Engineer: The target is a rhodanese domain-containing protein from Psychroflexus.

Target sequence: MEILKNKILKPFVNISIASFLLVSCNFGNSQIEIVTSDEMEYLILADSVQLIDVRSFEDFQNKHIKGAQSIVFDSDFEENIQLLDKTKPVAVYCRTGRRSKECSQILKDQGFTKIYELKGGLEKWEYQDLLIESNTDVEN

Starting minibinder sequence: LKDEGFEIFEKVREVVDRIIERGGDPERARRISRRIFRFLRDLILLSKENPGNPEIQRILRARARALNRIIETIEQEVLQ

Co-folded model of the target and the binder:
């Protein structure tokens, strides 16, 4: 009877330890996630991300997504991202998505735990009502 | 509503990935995802228009939870 109790109790303890280890192993490369326009719009409207535009400041002034901060991908990028809150998700976009991949890796290496990349960059952005544009034409 | 919306965000992304992994139609998966995010957009905008109304917030959370159950049903039917 005592041997049977030990065999039953030991498997339950082992199961609990294994369950704890499985939960702990849920961390992985999901720190960087590529998102669509629909998904990014949700994140922005829900106030769920620190949105950064890594294009040149001139391109940012001309047209950018509402709520974006300009943090240019240049030699000062690693210093300038230290102003962001590393405990909160960051969403990054560039013109086409190509440079955003490099920026996302730097963000990850600097301790940011959740990073969203806009698939296709600003060039493929689908929500015109969230665009802030410089208007060079005088309407009156 | 933020917590409920984020659960839907994560689940939809997981469902789309699973459809594609099993050789499902990416176009159909994208249409489903777009419909879900349009609904979420409407819930969020309505929540922002009524920030001090706890009854409206409760209704919107209930609608988000109902959407979560629908997504679970779609997952079971599409990915069997």
């Amino acid at each position: 009877m005592e041997i049977l109790k030990n065999k039953i109790l030991k498997p339950f303890v082992n199961i609990s330890i294994a369950s704890f280890l499985l939960v702990s192993c849920n961390f992985g490369n999901s720190q960087i996630e590529i998102v669509t326009s629909d998904e990014m719009e949700y994140l922005i409207l829900a106030d769920s991300v620190q949105l950064i535009d890594v294009r040149s400041f001139e391109d940012f002034q001309n047209k950018h997504i509402k709520g974006a901060q300009s943090i240019v991908f240049d030699s000062d990028f690693e210093e300038n991202i230290q102003l962001l809150d590393k405990t909160k998700p960051v969403a990054v976009y560039c013109r086409t998505g190509r440079r955003s991949k490099e920026c996302s890796q730097i963000l990850k290496d600097q301790g940011f735990t959740k990073i969203y990349e806009l698939k296709g960059g600003l060039e493929k952005w689908e929500y015109q009502d969230l665009l802030i544009e410089s208007n060079t034409d005088v309407e009156n | 509503l933020k917590d409920e919306g984020f659960e839907i965000f994560e689940k939809v992304r997981e469902v789309v990935d699973r459809i594609i992994e099993r050789g499902g139609d990416p176009e159909r998966a994208r249409r489903i995802s777009r419909r879900i995010f349009r609904f979420l957009r409407d819930l969020i905008l309505l929540s922002k228009e009524n920030p001090g109304n706890p009854e409206i917030q409760r209704i919107l959370r209930a609608r988000a939870r109902a959407l979560n159950r629908i997504i679970e049903t779609i997952e079971q039917e599409v990915l069997q």

Analyst: Every structure and outcome here is a computed prediction, not a measurement.

Engineer: How does the binder fare with F9->Y in helix 1 and E55->R in helix 3?

Analyst: F9 rests against target E39, Y42, L43 and Y116, while E55 has no lasting contact. The design ranks higher and becomes the current lead. In a shifted pose, Y9 keeps that packing except for Y116 and hydrogen-bonds to target E33. Binder R13 also settles against E33, while binder I44 leaves target A46. The added hydroxyl plausibly suits this acidic edge of a hydrophobic patch, though the credit cannot be divided between the replacements.

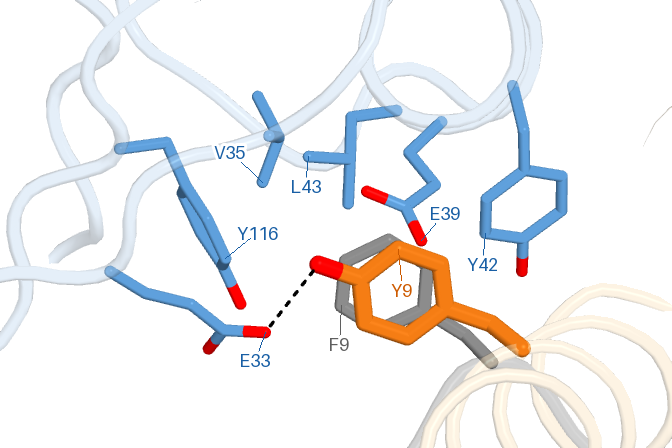
F9->Y beside target E33, E39, Y42 and L43, with the old side chain gray, the new one orange and target residues blue. The close-ups each come from a single predicted structure, whose polar contacts are dashed; some don't hold up in repeat predictions, and the text doesn't count them.

Engineer: What about Y9->I with I44->V in helix 2?

Analyst: Y9 has the contacts just described, and I44 lies against target Y42 and L45. The pair is predicted to be severely damaging, with no reliable pose. Both side chains shrink, probably leaving gaps around target Y42, and isoleucine has no hydroxyl to offer E33.

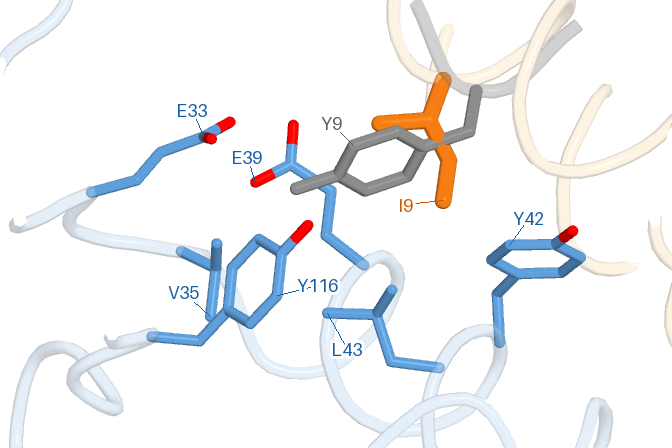
Y9->I among target E33, E39, Y42 and L43.

Engineer: Suppose helix 2 takes R34->K, F37->D and I44->F.

Analyst: R34 forms salt bridges with target D38 and E126, F37 covers target D38, E39 and Y42, and I44 meets target Y42 and L45. This design ranks far lower, and its placement is uncertain. An aspartate facing acidic residues is a likely culprit, although a bulkier residue at 44 could also crowd the interface.

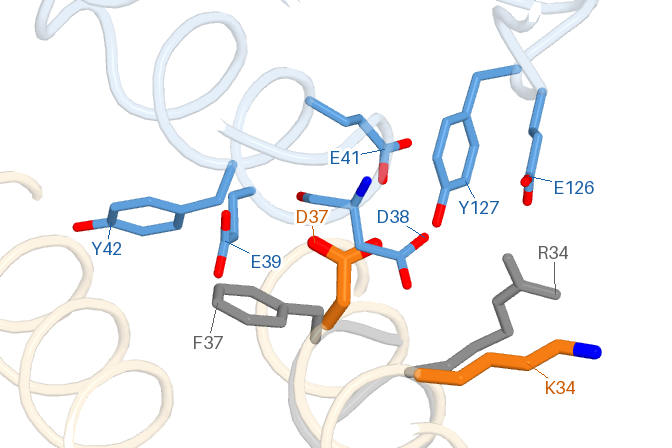
F37->D and R34->K near target D38, E39, Y42 and E126.

Engineer: And E10->A in helix 1 with R34->I?

Analyst: E10 has no regular partner on the target, whereas R34 pairs with target D38 and E126. The combination is predicted to be very damaging, and no dependable complex emerges. Losing the positive charge beside those carboxylates is the likelier cause.

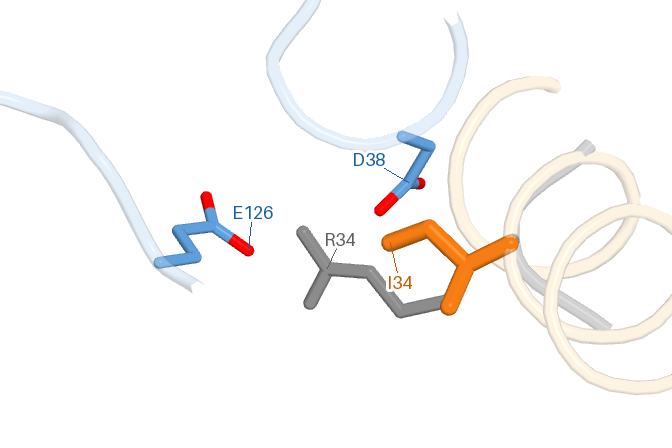
R34->I opposite target D38 and E126.

Engineer: What happens with F6->V in helix 1 and R34->S?

Analyst: F6 hydrogen-bonds through its backbone to target Y42, and R34 holds the same salt bridges. The design ranks lower. The binder adopts a different pose, with V6 grazing target S48, P89 and Y116, and S34 hydrogen-bonding to target D38. A short, neutral serine probably replaces arginine only in part, but the changed pose makes the cause hard to assign.

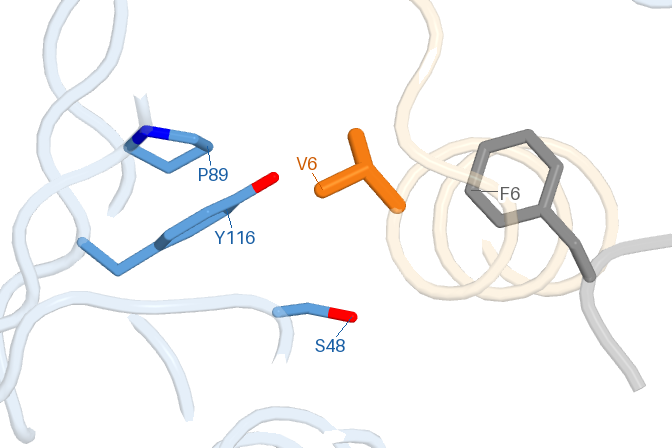
F6->V with target S48, P89 and Y116.

Engineer: Consider R13->M and E14->D in helix 1, plus K48->R in helix 2.

Analyst: R13 forms salt bridges with target E33 and E39 and hydrogen-bonds to the backbone of target I34. E14 makes no consistent contact, and K48 engages target D47 and the backbone of target L45. Together the replacements rank far lower, without a trustworthy pose. Methionine supplies neither arginine's charge nor its hydrogen-bond donors, making it more suspect than the other replacements, which preserve charge.

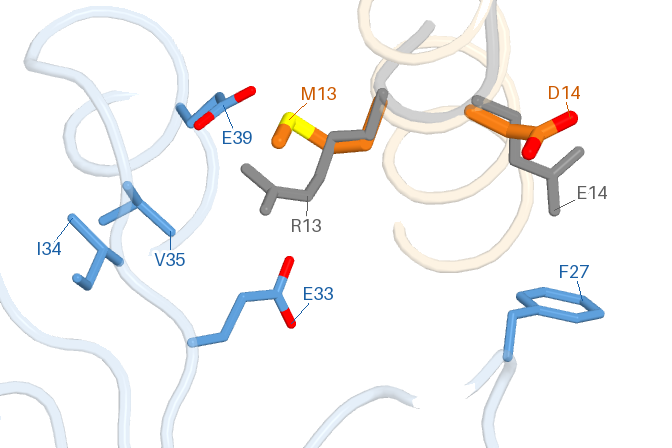
R13->M and E14->D near target E33, I34 and E39.

Engineer: What does F6->D do alone?

Analyst: F6 reaches target Y42 through its backbone only. The replacement is predicted to be advantageous and joins the current lead. D6 keeps that bond and adds a side-chain hydrogen bond to Y42. Binder K2 gains a hydrogen bond to target S48, and binder K48 now leans on target L45 as binder R41 leaves it. An acceptor for the tyrosine hydroxyl seems more useful here than a ring with no steady packing.

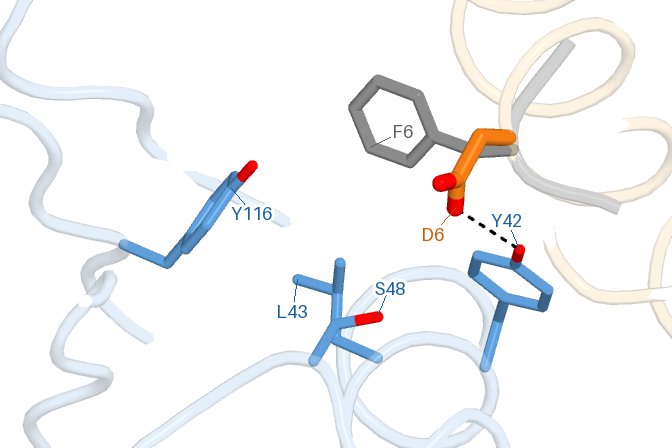
F6->D beside target Y42, L43, S48 and Y116.

Engineer: From there, how about Y9->S with F37->W?

Analyst: In this lead, Y9 sits against target E39, Y42, L43 and Y116, and F37 against target D38, E39 and Y42. The predicted damage is large, and the docking is unresolved. Serine may leave a hollow while tryptophan overfills its site, and either could be responsible.

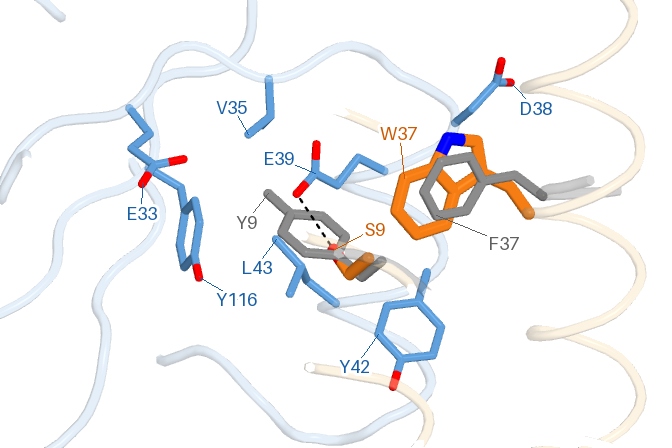
Y9->S and F37->W around target D38, E39, Y42 and L43.

Engineer: Take R30->K and R34->I, both in helix 2.

Analyst: R30 has no stable contact, while R34 still pairs with target D38 and E126. This ranks far below the current lead and cannot be placed reliably. Both designs containing I34 fare badly with different companions, which suggests that this position needs its charge.

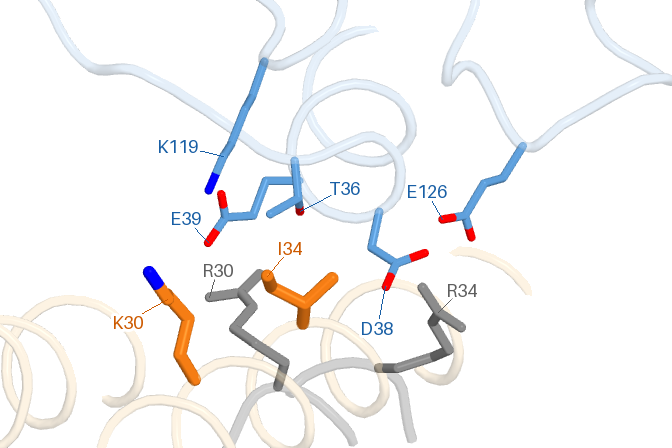
R34->I and R30->K near target T36, D38 and E126.

Engineer: What if R13->Y accompanies R41->Y in helix 2?

Analyst: R13 bridges to target E33 and E39, and R41 to target E41 and D129. The design is predicted to be heavily damaging, with no convincing arrangement of the chains. Tyrosines can donate hydrogen bonds, but probably cannot make up for the charge lost at both acidic sites.

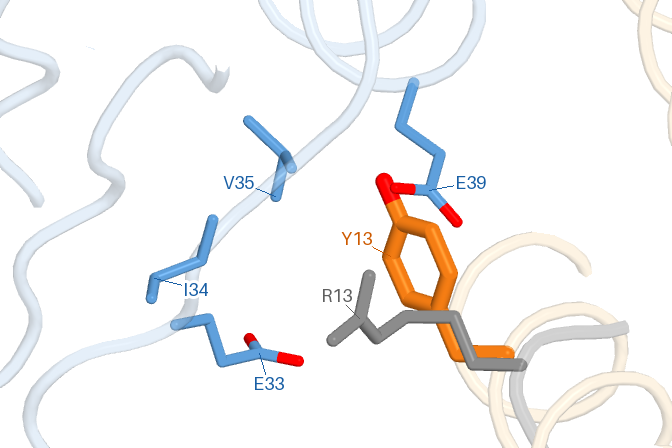
R13->Y facing target E33, I34, V35 and E39.

Engineer: How does R34->K do with I71->V and E75->L in helix 3?

Analyst: R34 lies against target D38 and forms salt bridges with it and E126. Neither helix 3 residue steadily touches the target. The design ranks higher, so all three replacements enter the current lead. K34 reproduces arginine's contacts, indicating that lysine is tolerated, but the contacts do not explain the gain.

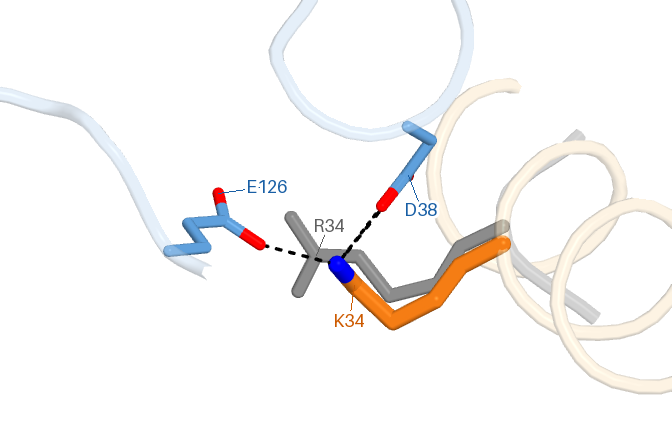
R34->K alongside target D38 and E126.

Engineer: What about G5->A in helix 1 and L45->P in helix 2?

Analyst: The G5 backbone hydrogen-bonds to target Y42, and binder L45 touches the target's own L45. This pair ranks much lower and yields no reliable pose. Proline likely disrupts helix 2, and even a methyl group at position 5 might obstruct Y42, though neither is examined alone.

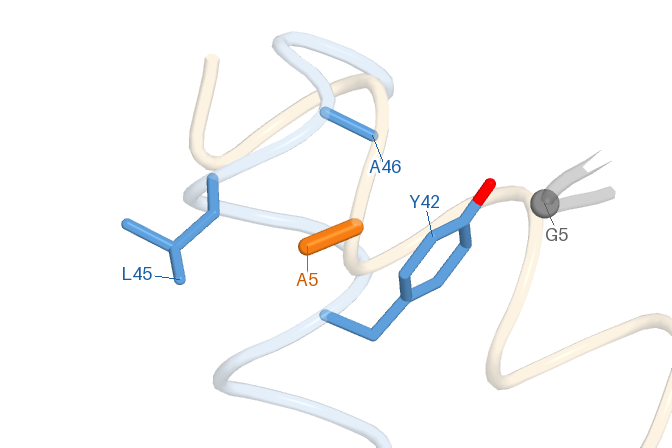
G5->A next to target Y42, L45 and A46.

Engineer: And R38->N alone, in helix 2?

Analyst: R38 only brushes target Y127. Even so, the replacement is predicted to be severely damaging, leaving the pose uncertain. So faint a contact does not explain it. Longer-range attraction to the acidic surface may matter, as may asparagine's poor fit in helices.

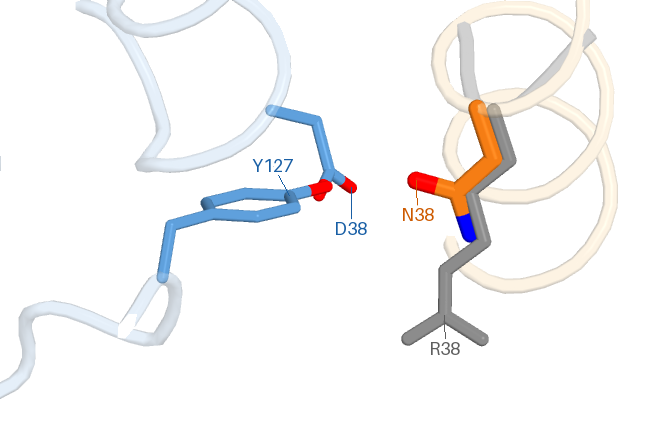
R38->N near target D38 and Y127.

Engineer: What comes of R41->I?

Analyst: R41 lies along target E41 and L45 and forms salt bridges with target E41 and D129. The design ranks far lower, with no dependable placement. This lone replacement suggests that hydrophobic bulk cannot stand in for arginine's reach and charge.

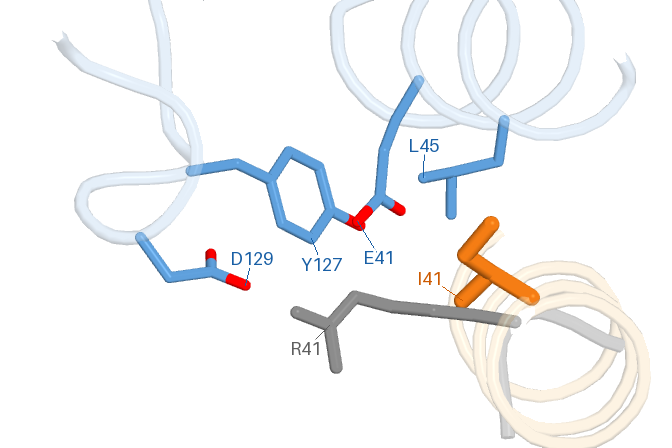
R41->I among target E41, L45, Y127 and D129.

Engineer: How does Y9->V compare?

Analyst: Y9 hydrogen-bonds to target E33 and nestles against target E39, Y42 and L43. Valine is predicted to be very damaging. It keeps only Y42, and the hydrogen bonds from binder K2, G5 and R13 to target S48, Y42 and I34 respectively disappear, although the K2 backbone picks up Y42. The large ring apparently helps seat the rest of helix 1.

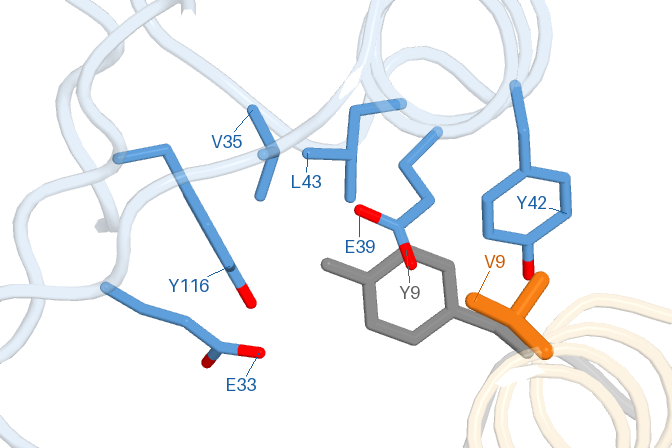
Y9->V with target E33, E39, Y42 and L43.

Engineer: Suppose helix 1 takes K2->F and R13->K.

Analyst: K2 hydrogen-bonds to target S48, while R13 engages target E33, E39 and the I34 backbone. This design ranks lower. The pose shifts, with F2 resting on target A46 and bonding through its backbone to target Y42. K13 retains the salt bridges but loses the I34 bond, and binder K48 loses its bridge to target D47. Arginine's branched head may offer more than charge here, though F2 could share the blame.

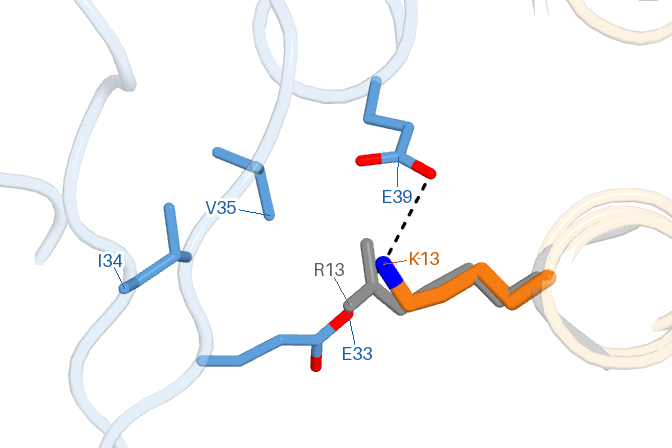
R13->K opposite target E33, I34, V35 and E39.

Engineer: What does Y9->R do?

Analyst: Y9 again combines its bond to target E33 with packing against target E39, Y42 and L43. Arginine ranks far lower. It forms salt bridges with E33 and E39 but gives up L43. Binder K2 trades target S48 for Y42, binder G5 loses its bond to Y42, and binder R13 stops packing against E39. R9 may compete with R13 for the same acids while covering the hydrophobic patch poorly.

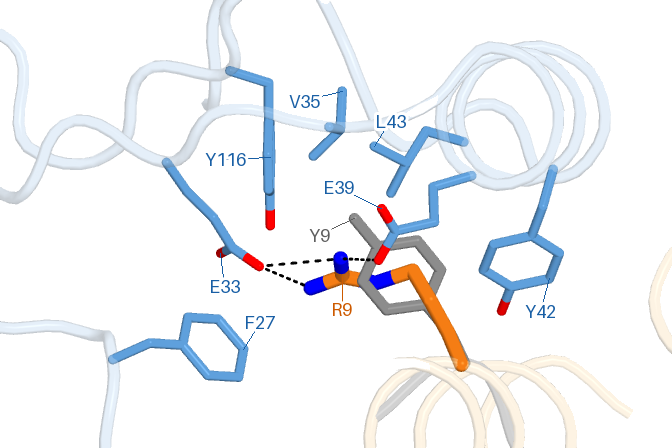
Y9->R amid target E33, E39, Y42 and L43.

Engineer: Which design is best overall?

Analyst: It carries F6->D, F9->Y, R34->K, E55->R, I71->V and E75->L. It ranks far higher than the start, and its interface is predicted with confidence.

Its sequence is: LKDEGDEIYEKVREVVDRIIERGGDPERARRISKRIFRFLRDLILLSKENPGNPRIQRILRARARALNRIVETILQEVLQ

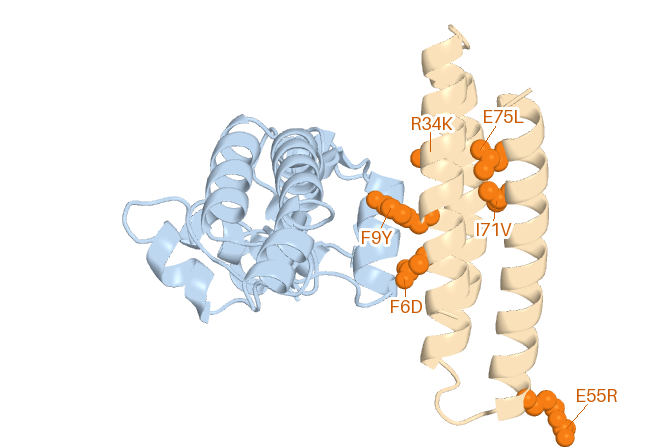
The whole final complex, with the target pale blue, the binder pale orange and side chains that differ from the start as orange spheres.

Engineer: What does this target want from a binder?

Analyst: The predictions favor helices 1 and 2 enclosing target Y42, with positive charges meeting the surrounding acids. At the center, binder position 9 favors tyrosine, whose ring covers the patch while its hydroxyl reaches target E33. Binder F37, L40, I44 and L45 complete the packing around target Y42 and L45. Aspartate at 6 adds a hydrogen bond to Y42, and glycine at 5 may leave it room.

Around that center, the predictions favor binder R13 for target E33, E39 and the I34 backbone, lysine or arginine at 34 for target D38 and E126, and binder R41 for target E41 and D129. Binder K2 and K48 meet the target loop at S48 and D47, and binder R38 is worth keeping despite its faint contact.

They disfavor removing the positive charges that face the acids, shrinking residue 9, or making it arginine, even for extra salt bridges. Aspartate or tryptophan at 37 and proline in helix 2 also look risky, although that evidence comes only from combined replacements.